# Mutating a nanobody against a Methanocella exosome subunit

The target is an exosome subunit from the archaeon Methanocella, or possibly one domain of that subunit. The binder is a 113-residue nanobody. All structures and binding outcomes here come from computation, not from experiment.

Target sequence: MIHYILFRTQSHVTEDVARVRQALANVLPPETPIEEEETKGYFDNPITILRARLEKKAARQYLDLITSKLPGSDLKELIKEVPERVTGDCDFFFKLSKQDAYLGDIRTSYAEDSIAIRARVEAYPAKKELCLKKLGEYFNGR

Starting nanobody: DVQLQASGGGSVQAGGSLRLSCVASQNISIFYVLGWYRQVPGSQRERVALIGRETIEYAGSVEGRFTISRDNAKNSIYLQMNNLKPEDSAVYYCRAGRLGAYWGQGTQVTVSS

Folding the sequences together gives this model.
């Protein structure tokens, strides 16, 4: 059902990268590699981008895990928003709270400063309508 | 599902020390975020100390006096509390977090003047 999941978050110059790394690690499966890259943000301020990737079976297992662990209110709202969160290329995207992740919790977020998650939904052909149908069937069993 | 059992509370005079312990019912790995919280009646529970894989944090009011630690082989979390003050009196709760939180039942700490 899922080809892969990409994780992305950032650490601004005013943040402790170790704390941001810990927040990302807390929502990942154990021992998942995290890649870090320094770059320049708005107004040339230095930022560190942190990324992780899960493939195929691990990505599907992660989606199952996250949907089982999210608070019911977060999950219900996420399911309601699925039509708005699927791209024409069959990416399903949502965000998790960095602060809650740092504490070992899991919460969806709408904040710009968050952990961004992008799941590539497996559909042949890769059309939004088919991906929406597959996601609808997936969440209906939830 | 992790169950936590807190112990080590008691009564002590100001300036004294106590060591709180918390034992988990199953293996608590380095991937759990562990912490101690405290609550006085009528107030919200406040975070006292937090220990993650690479990070340790303390509330400003206890920094330098309290030390959080973990012993993964014993599935245990500790809080060493030194130079105790009357305002440290509270019920202390341990917490273990991994995509959600598990809480201990609490242990009372009472510091008299």
């Amino acid at each position: 059902m899922i080809h892969y999941i990409l994780f992305r978050t950032q650490s601004h110059v005013t943040e402790d990268v170790a704390r941001v790394r810990q927040a990302l690690a807390n929502v990942l499966p154990p021992e998942t590699p995290i890649e870090e890259e320094e770059t320049k943000g708005y107004f040339d301020n230095p930022i560190t981008i942190l990324r992780a990737r899960l493939e195929k079976k691990a990505a599907r297992q992660y989606l199952d895990l996250i949907t089982s662990k999210l608070p019911g209110s977060d999950l219900k709202e996420l399911i309601k928003e699925v039509p708005e969160r699927v791209t024409g290329d069959c990416d399903f995207f949502f965000k998790l709270s960095k602060q809650d992740a740092y504490l070992g919790d899991i919460r969806t977020s709408y904040a710009e400063d968050s952990i961004a998650i992008r799941a590539r939904v497996e559909a042949y052909p890769a059309k939004k309508e088919l991906c929406l149908k597959k996601l609808g069937e997936y969440f209906n069993g939830r | 599902d992790v169950q936590l059992q807190a112990s080590g509370g008691g009564s002590v005079q100001a300036g004294g020390s106590l060591r709180l312990s918390c034992v988990a019912s199953q293996n608590i790995s380095i991937f759990y975020v562990l912490g101690w919280y405290r609550q006085v009646p009528g107030s919200q529970r406040e975070r006292v100390a937090l220990i993650g894989r690479e990070t340790i944090e303390y509330a400003g009011s206890v920094e330098g006096r309290f030390t959080i630690s973990r012993d993964n082989a014993k599935n245990s979390i500790y809080l060493q509390m030194n130079n105790l003050k009357p305002e440290d009196s509270a019920v202390y709760y341990c917490r273990a977090g991994r995509l959600g939180a598990y809480w201990g039942q609490g242990t009372q700490v009472t510091v008299s003047s």

The target site combines helical residues (A18, R19, R21, Q22, A25 to V27, L65, K69, Y102 and L103) with the loop segments L28 to E31 and G104 to I106. Numbering runs sequentially along each chain and follows no antibody scheme. Each round mutates the parent sequence, the best design so far, and is compared with it.

## Round 1: R98→Q

With R98→Q in CDR3, predicted affinity is sharply down. In the parent, the arginine hydrogen-bonds to the backbone of target N26 and L28, while its own backbone pairs with target G104. The variant yields no reliable model of the complex. Glutamine is shorter and neutral, and probably cannot replace arginine as a donor to those backbone groups. R98 stays.

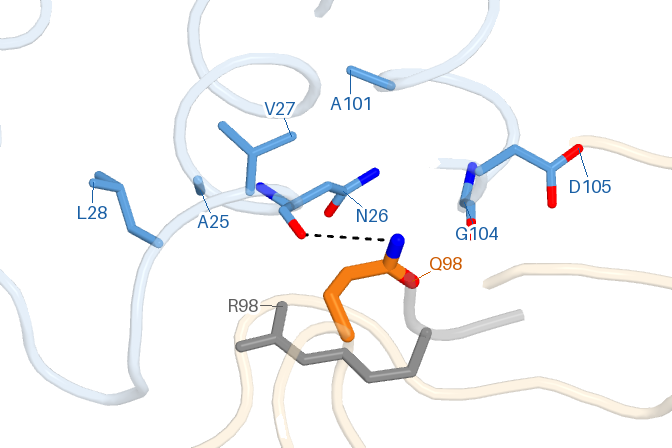
R98→Q near target N26, L28 and G104, with the old side chain in gray, the new one in orange and target residues in blue. Here and below, any dashes link polar atoms that lie close in one sampled model; the text counts only contacts that most of the models share.

## Round 2: G100→L

The CDR3 variant G100→L is predicted to bind much more weakly than the parent sequence. Glycine forms a backbone hydrogen bond with target G104, and with leucine the nanobody has no dependable placement. Such a close approach of main chains may leave little room for a side chain, or may require glycine's flexibility. The mutation is dropped.

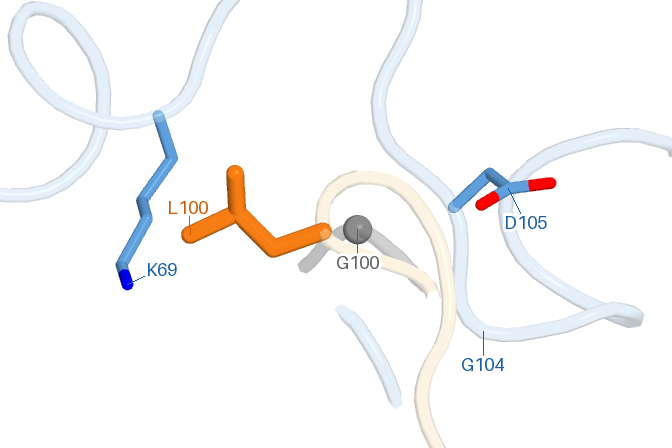
G100→L laid onto the parent's pose, beside target K69, G104 and D105.

## Round 3: T55→V

The T55→V variant's predicted affinity for the target increases. In CDR2, threonine rests against target R19 and Y102 and hydrogen-bonds to the latter. Valine gives up that bond, but keeps the packing and extends it to target A18 and Q22.

Elsewhere, binder L50 loses contact with target L103, and binder R53 and E54 lose their backbone bonds to target Q22. Since valine has nearly the shape of threonine, the net gain suggests that this spot suits a methyl group better than a hydroxyl. The variant becomes the parent sequence.

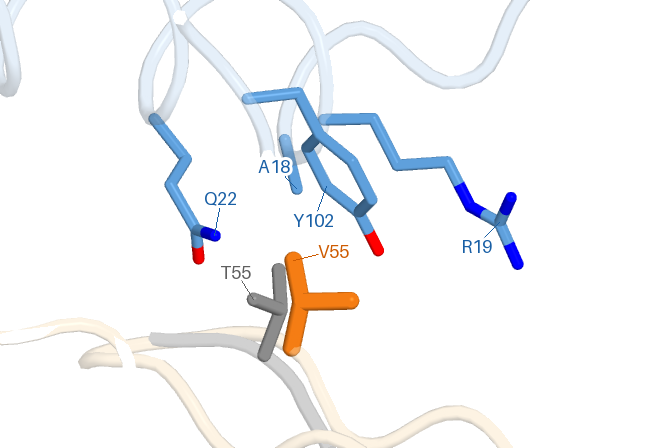
T55→V among target A18, R19, Q22 and Y102.

## Round 4: L50→Y

For L50→Y in CDR2, computed affinity is up. The parent's leucine touches only target Y102. Tyrosine lies against both Y102 and L103 and adds a hydrogen bond to the Y102 backbone, so it plausibly helps by pairing a broad nonpolar face with a polar anchor.

Neighboring contacts also shift. Binder V33 trades target G104 for Q22, binder R53 recovers its backbone bond to Q22, and binder E57 gains packing against target R19. Binder V55 loses contact with target Q22 and Y102. Y50 is carried forward.

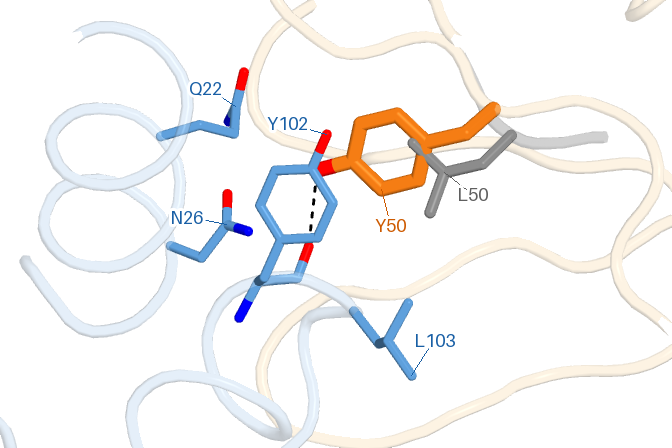
L50→Y with target Q22, N26, Y102 and L103.

## Round 5: E54→T/G97→S/L99→V

Against the parent sequence, E54→T/G97→S/L99→V is predicted to bind far more weakly. In CDR2, T54 replaces a salt bridge to target R21 with a backbone bond to target Q22. In CDR3, S97 bonds to the backbone of target L103 and meets G104, both of which glycine only grazed. The shorter V99 keeps target K69 and I106 but loses L65 and the backbone bond to G104.

Binder Y32 gains contacts with target N26 and L28, while binder F31 leaves target P30 and E31, and binder V33 leaves target Q22. The losses appear to outweigh the new bonds, but no single mutation can be blamed. None is kept.

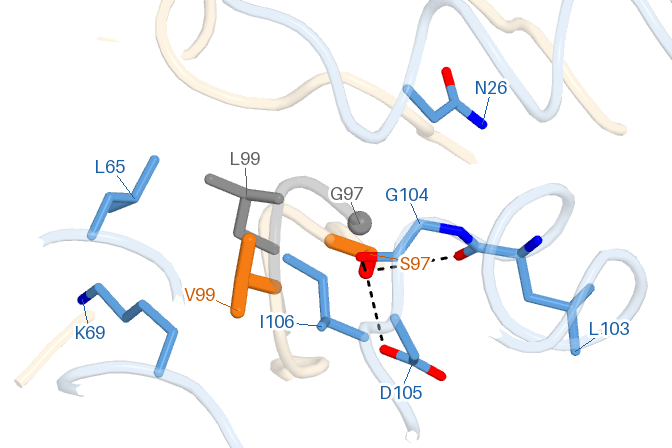
L99→V and G97→S near target L65, K69, L103, G104 and I106.

## Round 6: G52→Y

Modelled affinity for the target falls steeply with G52→Y. This CDR2 glycine makes only marginal contact with target Q22, and the variant gives no trustworthy arrangement of the complex. A large ring may crowd the target helix or distort the binder loop, so a lightly contacting position does not necessarily offer free space. G52 remains.

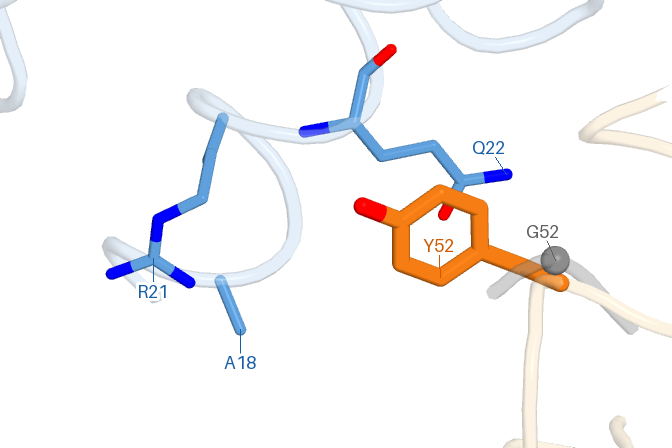
G52→Y beside target A18, R21 and Q22.

## Round 7: V33→R

With V33→R in CDR1, predicted affinity is far lower. Valine sits against target Q22 and L103, whereas the arginine variant cannot be placed on the target with confidence. A long, charged side chain is probably hard to accommodate where a compact one meets the target's leucine. The parent is unchanged.

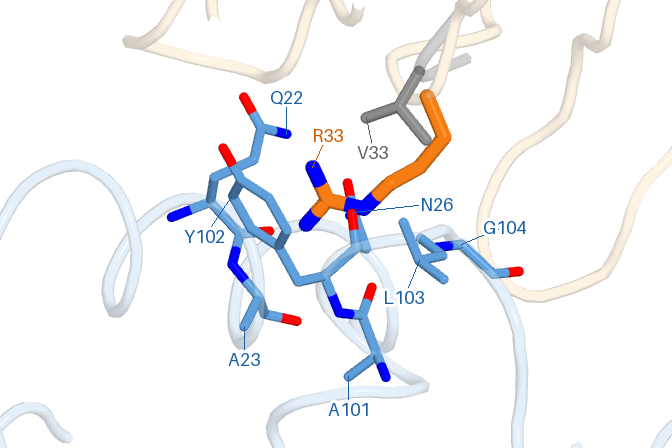
V33→R laid onto the parent's pose, near target Q22, N26, Y102 and L103.

## Round 8: V33→M

The V33→M variant is expected to bind much more weakly than the parent sequence. Methionine only brushes target Q22, N26, Y102 and L103, in place of valine's packing against Q22 and L103. New contacts form between binder Y50 and target Q22, binder R98 and target P30, and the backbones of binder L99 and target N26. However, binder F31, Y50 and E57 lose packing against target P30, L103 and R19, respectively.

Because methionine is uncharged, length or shape appears to matter here in its own right. V33 is retained.

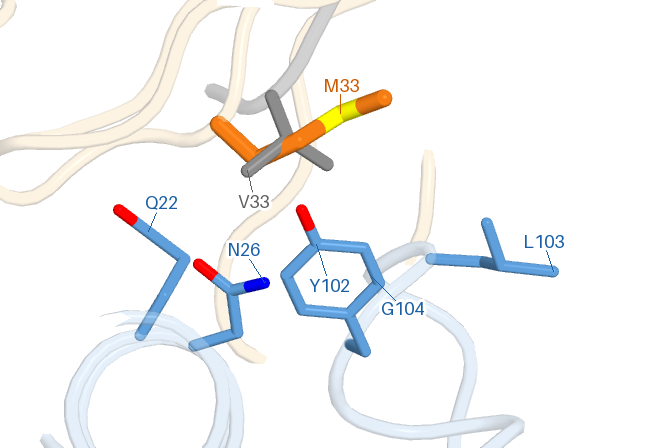
V33→M among target Q22, N26, Y102, L103 and G104.

## Round 9: F31→Y/E57→D/G97→A

The F31→Y/E57→D/G97→A variant's computed affinity rises. In CDR1, Y31 preserves phenylalanine's packing against target P30 and E31 and adds a hydrogen bond to E31. In CDR2, the shorter D57 keeps the salt bridge to target R19 and the hydrogen bond to target Y102, although it no longer packs against them. In CDR3, the methyl of A97 settles against target G104, which glycine scarcely reached.

These conservative changes add contacts while preserving the existing polar links, which may explain the gain. Their separate contributions are unknown, and all three enter the parent sequence.

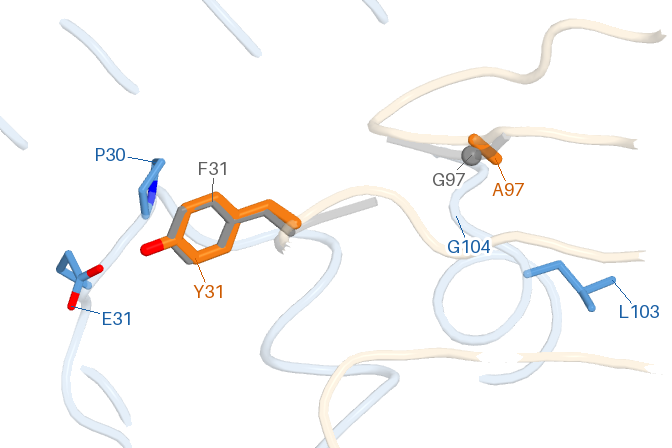
F31→Y and G97→A with target P30, E31, L103 and G104.

## Round 10: L99→E

For L99→E in CDR3, predicted affinity is down. Like leucine, glutamate lies against target L65, K69 and I106 and keeps the backbone bond to target G104. Nearby, binder R98 gains contact with target P30 but loses its bond to the N26 backbone.

The contacts at position 99 do not themselves explain the decline. A likely cost is placing a carboxylate against nonpolar L65 and I106, with no salt bridge to K69 in return. L99 stays.

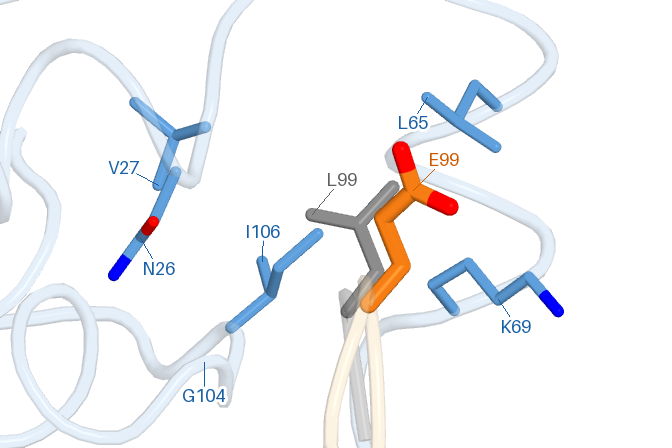
L99→E near target L65, K69, G104 and I106.

## Round 11: V33→K

Compared with the parent sequence, V33→K is predicted to bind far more weakly. Lysine loses valine's contact with target Q22, keeps L103, reaches G104 and hydrogen-bonds to N26. At the same time, binder R98 loses its bonds to the backbone of target N26 and L28, and binder D57 loses its bond to target Y102.

As with methionine, a longer side chain in this CDR1 position seems to disturb contacts in the other loops. The mutation is discarded.

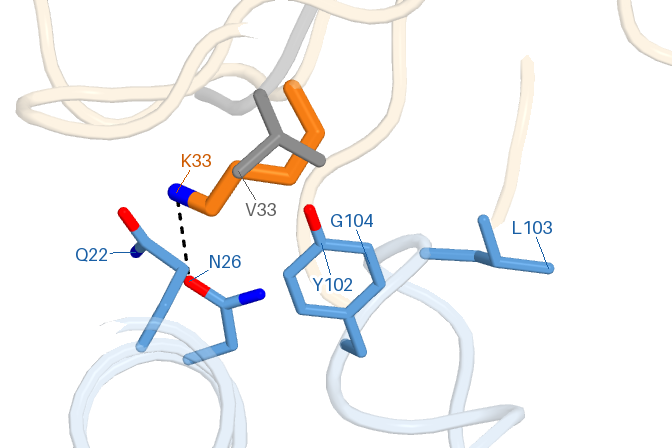
V33→K with target Q22, N26, L103 and G104.

## Round 12: R98→S/L99→Y/A101→N

Modelled affinity drops sharply for the CDR3 variant R98→S/L99→Y/A101→N. S98 lacks arginine's bonds to target N26 and L28 and instead makes a backbone bond to target K69. Y99 keeps target L65 but moves toward P29 and P30, leaving K69, I106 and the bond to G104. N101, like the alanine before it, hardly contacts target D105.

Binder E54 gains packing against target R21, but binder Y31 loses its bond to target E31, and binder V33 leaves target Q22 and L103. The pattern suggests a displaced CDR3, though the three effects cannot be separated. The parent stands.

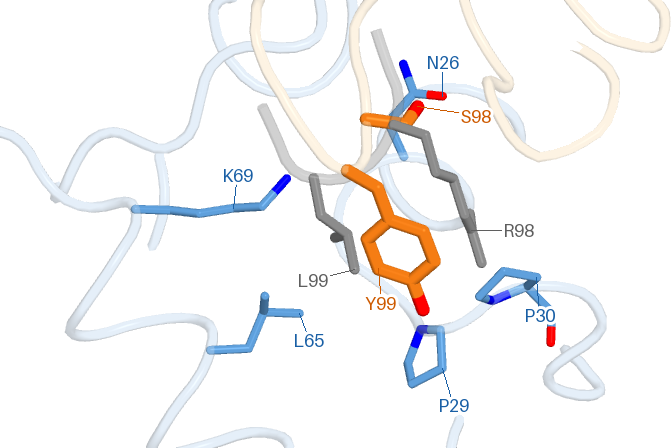
L99→Y and R98→S near target N26, P29, P30, L65 and K69, with the old binder laid onto the new pose.

## Round 13: V33→A/V55→I/G100→I

With V33→A/V55→I/G100→I, computed affinity is lower. A33 in CDR1 keeps target L103 but no longer reaches Q22. I55 in CDR2 touches only target A18, whereas the parent's valine also meets R19 and Y102. I100 in CDR3 exchanges the backbone bond to target G104 for packing against K69. The salt bridge from binder E54 to target R21 also disappears.

Each position gives up a contact, so any of them could contribute to the decline. None of the mutations is carried forward.

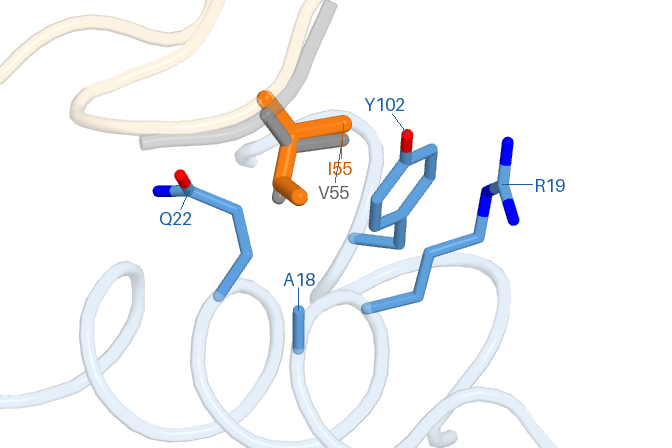
V55→I among target A18, R19, Q22 and Y102.

## Round 14: Y50→P/G52→R/R53→F

The CDR2 variant Y50→P/G52→R/R53→F is predicted to bind much more weakly than the parent sequence. P50 makes no persistent contact, forfeiting tyrosine's packing against target Y102 and L103 and its hydrogen bond. R52 packs against and bonds to target Y102, but brings its positive charge close to target R19. F53 rests against target Q22 without the earlier backbone bond.

Binder V33 also shifts from target Q22 to G104, binder E54 loses its salt bridge, and binder V55 leaves target A18. Lost packing and charge repulsion are both plausible causes. The set is dropped.

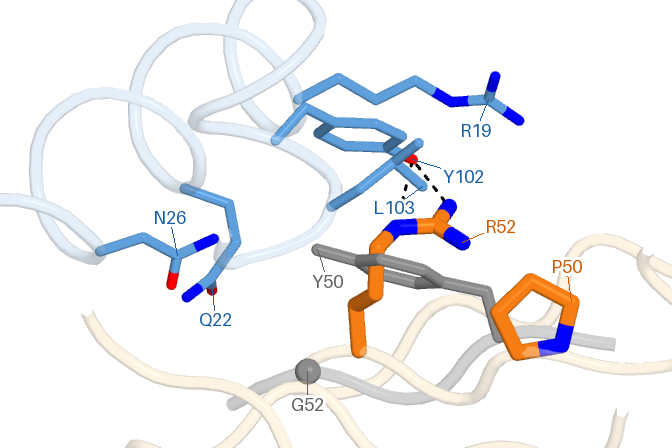
Y50→P and G52→R near target R19, Q22, Y102 and L103.

## Round 15: V33→H/R53→T/D57→A

The V33→H/R53→T/D57→A variant's expected affinity decreases steeply, and no reliable complex emerges. In the parent, V33 in CDR1 meets target Q22 and L103, while in CDR2 the R53 backbone bonds to target Q22 and D57 engages target R19 and Y102. Alanine cannot make aspartate's polar links, and histidine is another larger residue at position 33. Either could matter, but neither is isolated. The parent is kept.

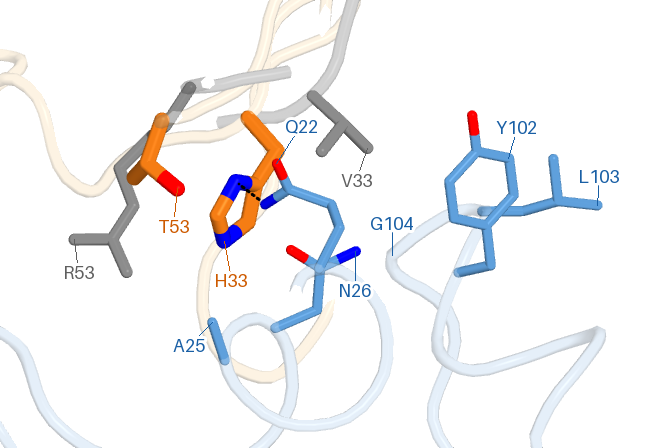
V33→H and R53→T near target Q22, A25, N26 and L103.

## Round 16: R53→L

For R53→L in CDR2, predicted affinity is about level with the parent sequence. Leucine keeps the hydrogen bond to target Q22, which uses the binder's backbone and so needs no particular side chain. Binder Y31 loses its bond to target E31 and binder V33 loses contact with target Q22, with little apparent cost. The mutation offers no clear gain, so R53 remains.

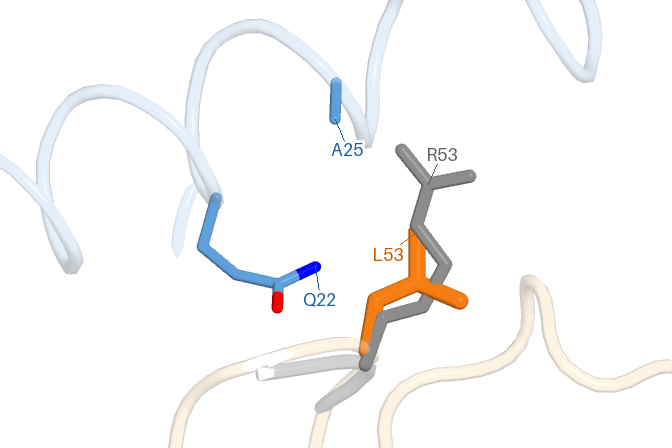
R53→L beside target Q22 and A25.

## What the predictions favor at this site

The best design is the round 9 variant, which carries F31→Y/L50→Y/T55→V/E57→D/G97→A relative to the start. It is predicted to bind far better than the starting nanobody, and its interface is modelled with confidence.

Final nanobody: DVQLQASGGGSVQAGGSLRLSCVASQNISIYYVLGWYRQVPGSQRERVAYIGREVIDYAGSVEGRFTISRDNAKNSIYLQMNNLKPEDSAVYYCRAARLGAYWGQGTQVTVSS

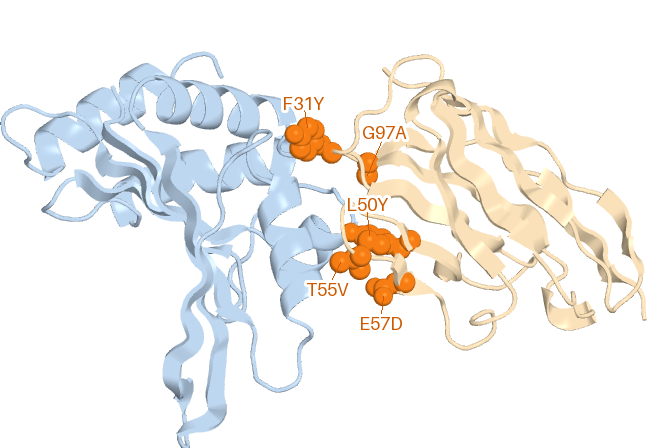
The whole final complex, with the target in pale blue, the binder in pale orange and the side chains that differ from the start as orange spheres.

The predictions favor a binder that surrounds target Y102 to I106 with fitted side chains and backbone hydrogen bonds. In CDR3, that means arginine at 98 for the backbone of target N26 and L28, leucine at 99 against target L65, K69 and I106, and glycine at 100 beside target G104. Binder R95, which bonds to target L103 and D105, and framework R47, which touches target L103, also contribute contacts but are never varied.

In CDR2, the individually supported gains are tyrosine at 50, against target Y102 and L103, and valine at 55, against target A18, R19 and Y102. Acidic residues at 54 and 57 complement target R21 and R19, although neither is tested alone. Position 53 bonds through its backbone and accepts leucine as well as arginine. In CDR1, compact valine is favored at 33. Y31, D57 and A97 are supported only as a group.

The changes to avoid, according to these predictions, are longer side chains at 33, bulk at glycines 52 and 100, a negative charge at 99 and loss of the arginine at 98. A new hydrogen bond is not enough when the mutation that supplies it disrupts established contacts elsewhere in the interface.